Target, thioredoxin-dependent peroxiredoxin: MAVDSWRLVTKGSVPPNFTLKDQNGRPVSLNKFKGKPVVVYFYPADETPGCTKQACAFRDSYEKFKKAGAEVLGISGDDTASHKAFAQKYRLPFTLLSDEGNRVRKEWGVPGDLFGTLPGRQTYVLDKNGVVQYIYNNQFQPEKHIGETLKILQGL

Starting minibinder, 81 residues: PSLAELRAEEREILRQLPESVRLQKLAAAKLREMMRLYGGRSPEIGDSFEMVFRDLQYYHVRWRERLRRKLPRVREMIRRQ

Modelled complex:
Amino acid sequence: MAVDSWRLVTKGSVPPNFTLKDQNGRPVSLNKFKGKPVVVYFYPADETPGCTKQACAFRDSYEKFKKAGAEVLGISGDDTASHKAFAQKYRLPFTLLSDEGNRVRKEWGVPGDLFGTLPGRQTYVLDKNGVVQYIYNNQFQPEKHIGETLKILQGL
Amino acid sequence: PSLAELRAEEREILRQLPESVRLQKLAAAKLREMMRLYGGRSPEIGDSFEMVFRDLQYYHVRWRERLRRKLPRVREMIRRQ
């Protein structure tokens, strides 16, 4: 029986739907955001230096994402309690989704870093039809994810 | 949860603890090599490598801490079966 390796999320595809809990324990489904652009960013873990820098950069530019009509979804393998603490500590105004076991990350094919020893840092921009328009991977400069995604959103 | 499910969870925790140590060591060695080759080209590049090194440390330390907290809870549930 063949493995479905071609299901990796790429530019021009519509990702598989998911339903994950946000930091308040509420279920959030990706397909509920059809009709507006969505920024989906996968990050290694809450409260590490790089993940904090990235989250704060999204927070500091959040009004620009709202002006673009975009939803911002951060995804990591941390549980809802961890996400709630992270969002409260750094006053994050956007949604953090709990992908415990990294099921969605694996399904989307987010590459790991350092031979898979650190979960990858990858951001997807979906258009209003749920189609992937851009994929950006950068572990070492997490703040650059913000400018890269805003640039794309402005051209939608 | 069944006794079999609890035993499987215990085995997975015990498997993951040394795996986390191994992966952290492997990744740290790769990062040190990259730092040696590229980290001195600018302060920005050096800072980026240090940040990722700390991300790696925090990720694996926290992963093992969660496992170590969970293990006695799983073992107690097994004992109560």

The site consisted mostly of target loops. Binder helix 1 lay against target L114, F115, T117 and F140, a largely hydrophobic surface. Helix 2 shared that surface and also covered target T48, P49 and G50 and the charged target residues R121 and D78. All structures here were modelled, so every effect on binding is a prediction rather than a measurement.

Each candidate was made by mutating the incumbent, the best design up to that point. Residues belong to the binder unless marked as the target's.

## Candidate 1: A27K/K30W

In helix 1, A27 rested against target L114 and T117, and K30 against target F115. The binder with A27K/K30W was predicted to underperform the incumbent by a wide margin. K27 met target F115 and T117, W30 moved to target L114, and L31 lost target F140. The added bulk may have displaced the helix.

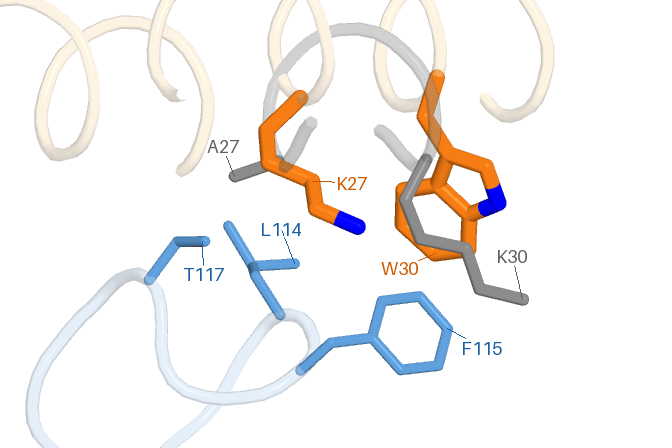
A27K/K30W beside target L114, F115 and T117, with old side chains gray, new ones orange and target residues blue. In every panel, a dashed line is a polar contact in that particular model; the text follows the consensus of the predictions, so the two can differ.

## Candidate 2: F49W/H60T

In helix 2, F49 touched target F140, and H60 hydrogen-bonded to the backbone of target T117. Binding was computed for F49W/H60T, which hurt it. W49 kept target F140, but T60 made no lasting contact. Although F53 gained target L114, both A27 and K30 lost their contacts. The missing hydrogen bond may have helped hold that target loop against the binder.

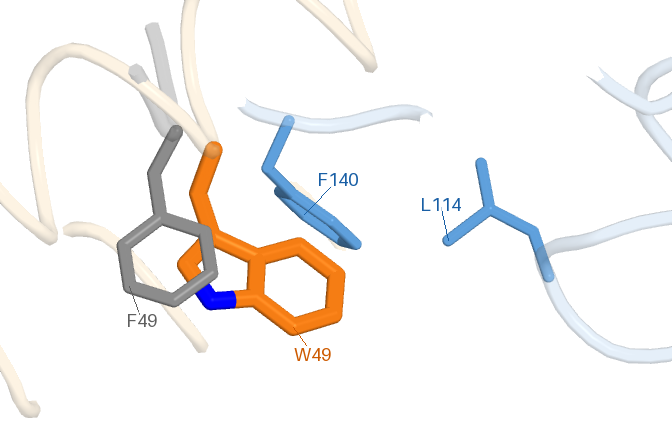
F49W with target L114 and F140.

## Candidate 3: L31F/D55I

L31 in helix 1 lay against target L114 and F140. D55 in helix 2 hydrogen-bonded to target T48 and the backbone of target G50, and formed a salt bridge with target R121. With L31F/D55I in place, predicted binding was far weaker than the incumbent's. The binder could not be placed reliably, leaving its contacts unknown, but isoleucine's side chain cannot make any of those polar bonds.

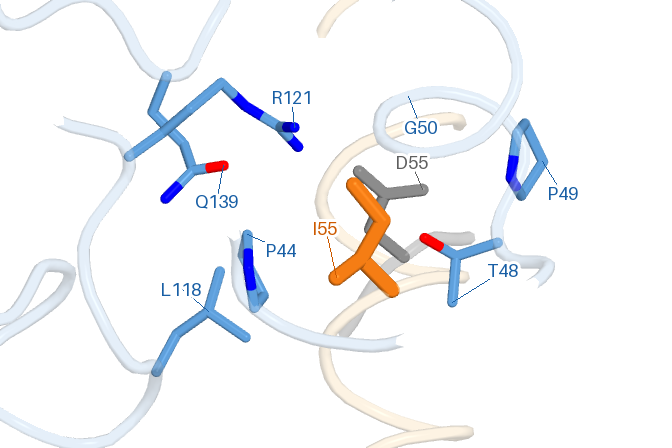
D55I among target T48, P49, G50 and R121.

## Candidate 4: A27H/F49V

A27 sat against target L114 and T117, and F49 against target F140. If A27H/F49V were made, the prediction indicated, binding would probably be severely compromised. No dependable bound arrangement emerged, so crowding by histidine and lost packing from valine remained conjectures. The starting design was still the incumbent.

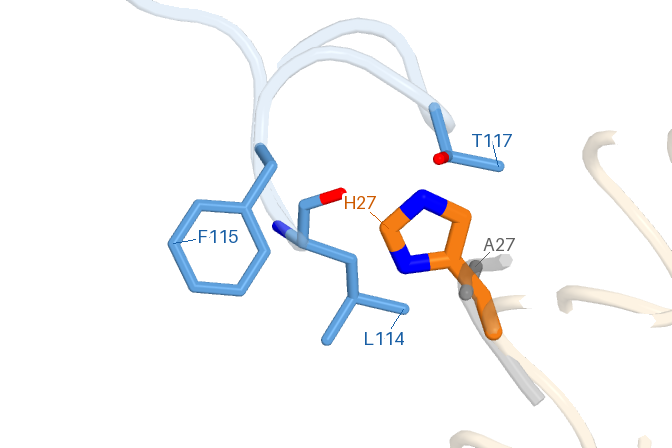
A27H near target L114, F115 and T117.

## Candidate 5: Y58I/R62K

In helix 2, Y58 covered target T48 and P49, while R62 formed a salt bridge with target D78. The binder with Y58I/R62K was predicted to outbind the incumbent, and replaced it. I58 preserved both contacts with a smaller side chain. K62 kept the salt bridge and added a hydrogen bond to the backbone of target D46, a plausible benefit, although neither mutation was tested alone.

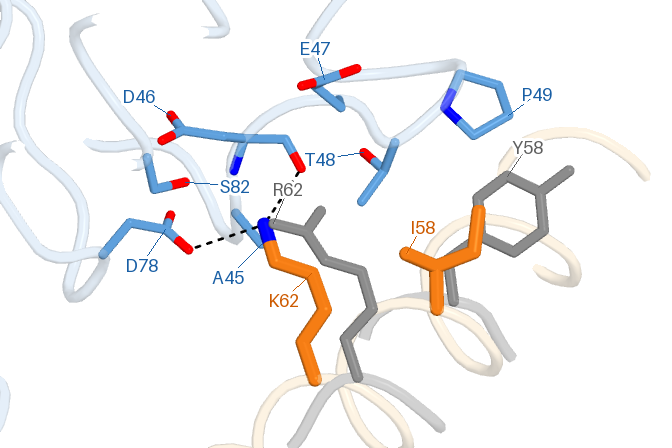
Y58I/R62K with target D46, T48, P49 and D78.

## Candidate 6: D55L/Y59H

D55 bonded to target T48, G50 and R121, and Y59, one turn along, leaned on target L118 and P119. Binding was modelled for D55L/Y59H, which hurt it badly. L55 lay against target P44, T48 and L118, while H59 kept tyrosine's partners and hydrogen-bonded to the backbone of target T117. M51 lost target F140, and V52 lost target Q139. The new contacts apparently could not replace aspartate's polar network.

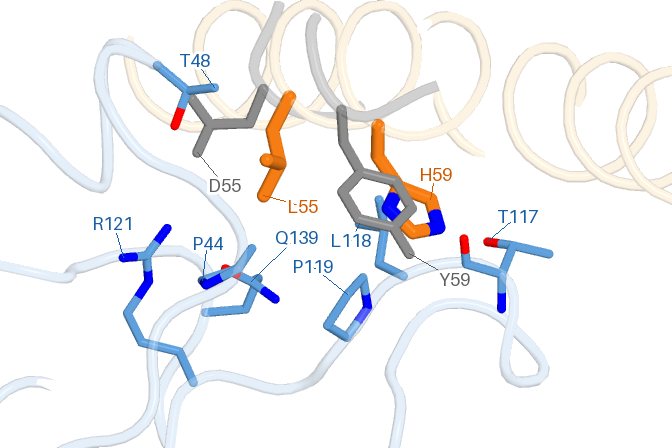
D55L/Y59H amid target T48, T117, L118, P119 and R121.

## Candidate 7: S48Q/D55N

S48 in helix 2 touched target F140 and hydrogen-bonded to its backbone, and D55 held target T48, G50 and R121. With S48Q/D55N in place, computed binding was much weaker than the incumbent's. Q48 touched target F140 and Q141 without the hydrogen bond. N55 still bonded to target G50 but lost the bonds to target T48 and R121. Asparagine is close to aspartate in shape, which suggested that the charge mattered, though S48Q may have contributed.

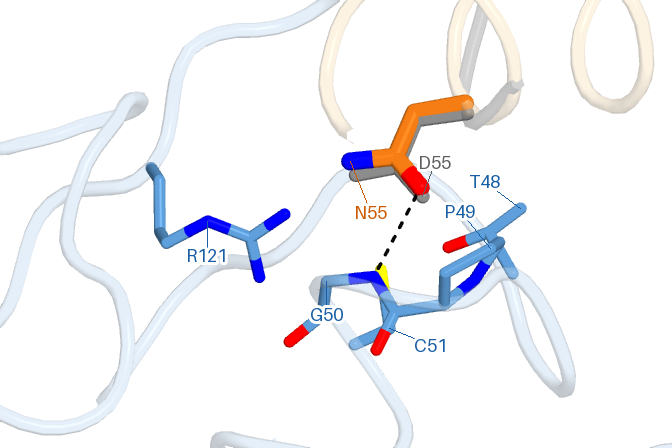
D55N beside target T48, G50 and R121.

## Candidate 8: H60Y/K62L

H60 bonded to the backbone of target T117, and K62 to target D46 and D78. If H60Y/K62L were made, binding would be expected to suffer. Y60 retained the hydrogen bond, but L62 only grazed target D46, and D55 lost its hydrogen bond to target T48. Removing the positive charge opposite target D78 was a likely cost.

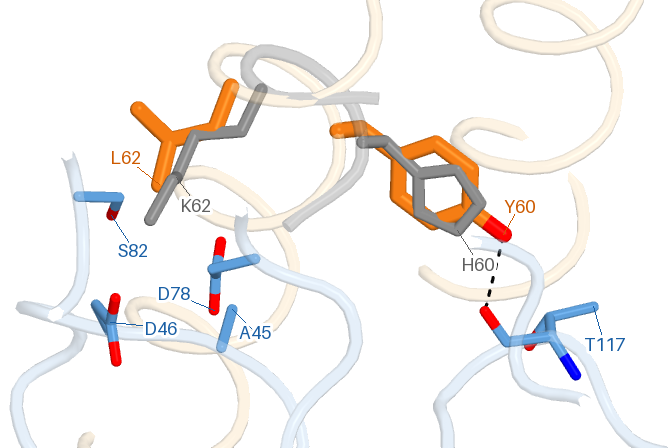
H60Y/K62L with target D46, D78 and T117.

## Candidate 9: R7E/L23Q

In helix 1, R7 had no persistent contact with the target, and L23 touched target T117. The binder with R7E/L23Q roughly matched the incumbent in predicted binding and was not carried forward. E7 likewise found no partner, and Q23 still reached target T117, suggesting that this contact did not require a hydrophobic side chain.

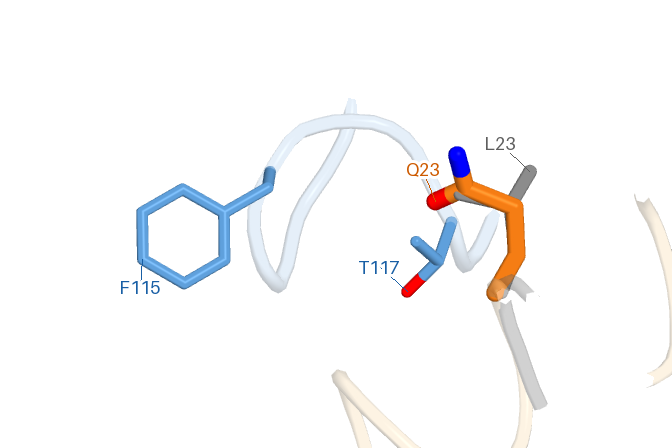
L23Q near target F115 and T117.

## Candidate 10: K30V/S48L

K30 lay along target F115, and S48 bonded to the backbone of target F140. Binding was computed for K30V/S48L, which neither helped nor hurt appreciably, so the incumbent stayed. V30 kept target F115, L48 touched target F140 and Q141, and V52 lost target Q139. Serine's hydrogen bond seemed dispensable, unless the hydrophobic replacements offset its loss.

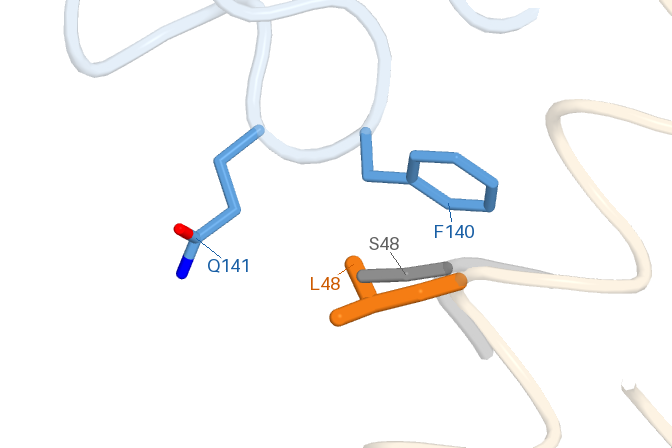
S48L beside target F140 and Q141.

## Candidate 11: F49I/R66F

F49 touched target F140, while R66, farther along helix 2, formed a salt bridge with target D78. With F49I/R66F in place, predicted binding was stronger than the incumbent's, and both mutations were kept. I49 still met target F140, and F66 settled against target E100 and G101. L26, M34 and L56 gained target T117, F140 and L118 respectively, while A27 lost target L114. Broader packing probably outweighed the lost salt bridge, especially as K62 also paired with target D78.

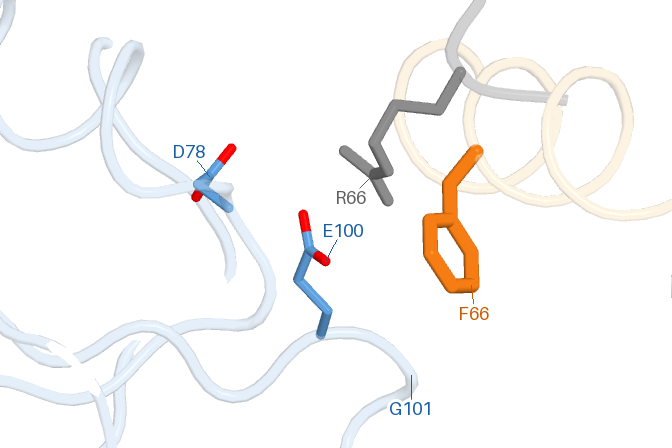
R66F with target D78, E100 and G101.

## Candidate 12: A27N/W63T

A27 now touched only target T117, and W63 in helix 2 rested on target G101. If A27N/W63T were made, binding would be expected to fall sharply. N27 added a hydrogen bond to target T117, whereas T63 had no stable contact. Crowding at position 27, loss of the tryptophan's broad surface, or both may have outweighed the new bond.

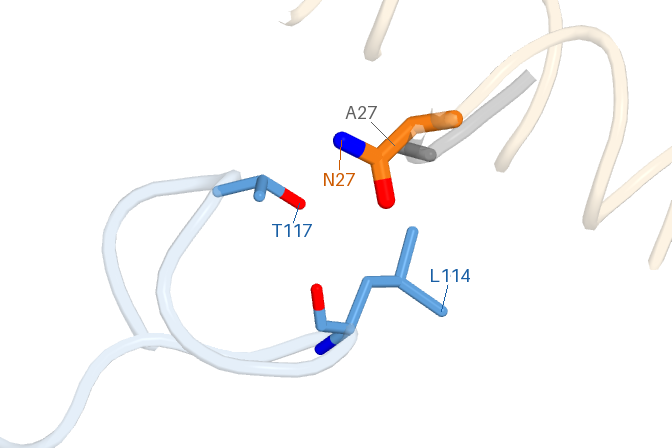
A27N next to target L114 and T117.

## Candidate 13: L56F/W63A

In helix 2, L56 contacted target L118, and W63 contacted target G101. The binder with L56F/W63A was predicted to underperform the incumbent. F56 kept target L118, but A63 no longer engaged the target. This again suggested a useful role for tryptophan, although its removal was never tested alone.

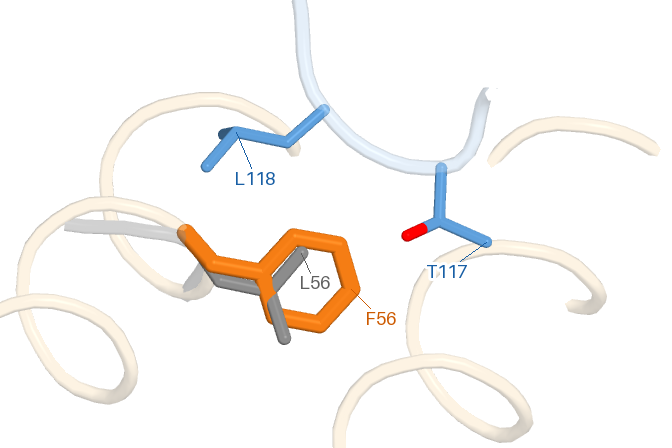
L56F beside target T117 and L118.

## Candidate 14: V52L/D55H

V52 in helix 2 sat against target Q139 and F140, a turn from the bonds between D55 and target T48, G50 and R121. Binding was modelled for V52L/D55H, which hurt it greatly. H55 touched target T48, G50 and L118 but, of the polar bonds, kept only the one to target G50. L52 lost target Q139, and L26, L31 and M34 also lost contacts. The larger residues may have shifted the binder as well as removing the salt bridge.

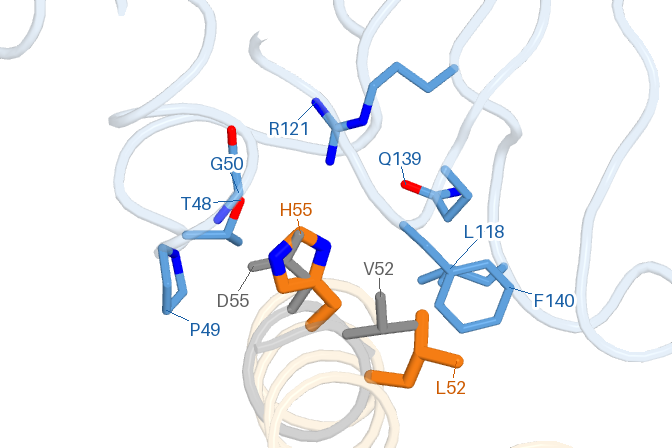
V52L/D55H among target T48, G50, R121, Q139 and F140.

## Candidate 15: A27G/K30I

A27 touched target T117, and K30 touched target F115. If A27G/K30I were made, the prediction indicated, binding would probably improve, so this candidate became the incumbent. G27 only brushed target T117, but I30 engaged both target L114 and F115, and L56 gained target T117. Glycine may have let the loop approach while isoleucine supplied a hydrophobic surface for it.

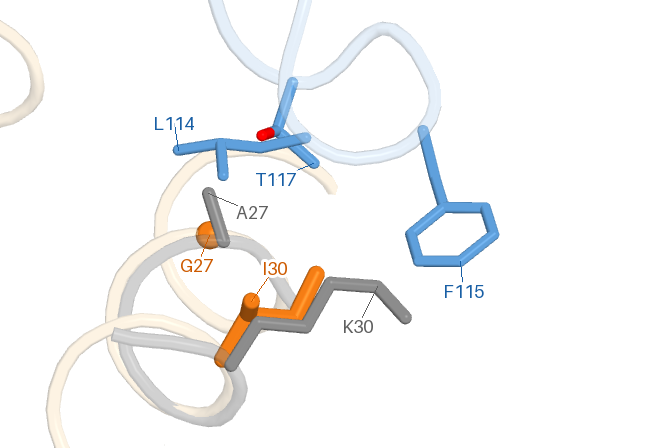
A27G/K30I with target L114, F115 and T117.

## Candidate 16: D55M/I58N

D55 still bonded to target T48, G50 and R121, and I58 rested on target T48. The binder with D55M/I58N was predicted to fall far short of the incumbent. Its placement was too uncertain to read contacts from, but the result agreed with every other candidate that replaced the aspartate.

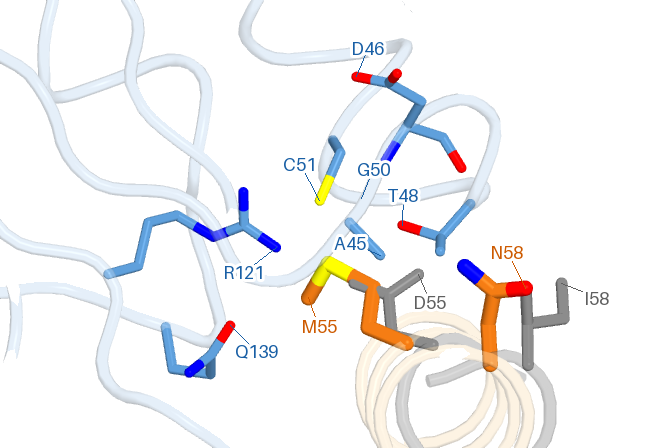
D55M/I58N laid onto the earlier design's pose, near target T48, G50 and R121.

## The resulting design and its interface

The best design overall: PSLAELRAEEREILRQLPESVRLQKLGAAILREMMRLYGGRSPEIGDSIEMVFRDLQIYHVKWREFLRRKLPRVREMIRRQ

It carried A27G/K30I/F49I/Y58I/R62K/R66F, had a confidently modelled interface, and was predicted to bind far better than the starting design.

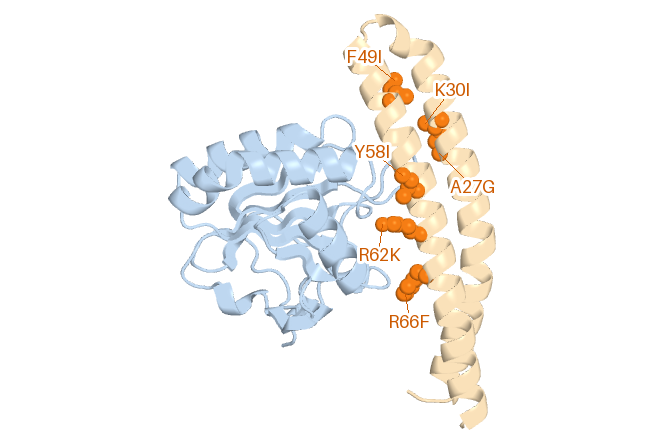
The whole final complex, with the target pale blue, the binder pale orange and side chains that differ from the start as orange spheres.

The predictions most consistently favored aspartate at binder position 55, where a short, negative side chain could bond to target T48, G50 and R121 at once. They also favored lysine at 62, facing target D46 and D78, and a residue at 60 able to hydrogen-bond to the backbone of target T117. Because mutations came in pairs, each preference is an inference.

Around these polar contacts, the predictions favored hydrophobic packing: I30 on target L114 and F115; L31, M34, M51 and V52 around target F140; L56 and Y59 on target L118; and I58 on target T48. Aromatic residues at 63 and 66 suited the target loop around G101. Positions 7, 23 and 48 appeared more tolerant, and I49 made no steady contact in the final model.

The changes to avoid, on these predictions, were replacing D55 even with asparagine, putting anything larger than alanine at 27, removing the positive charge at 62, and shrinking W63.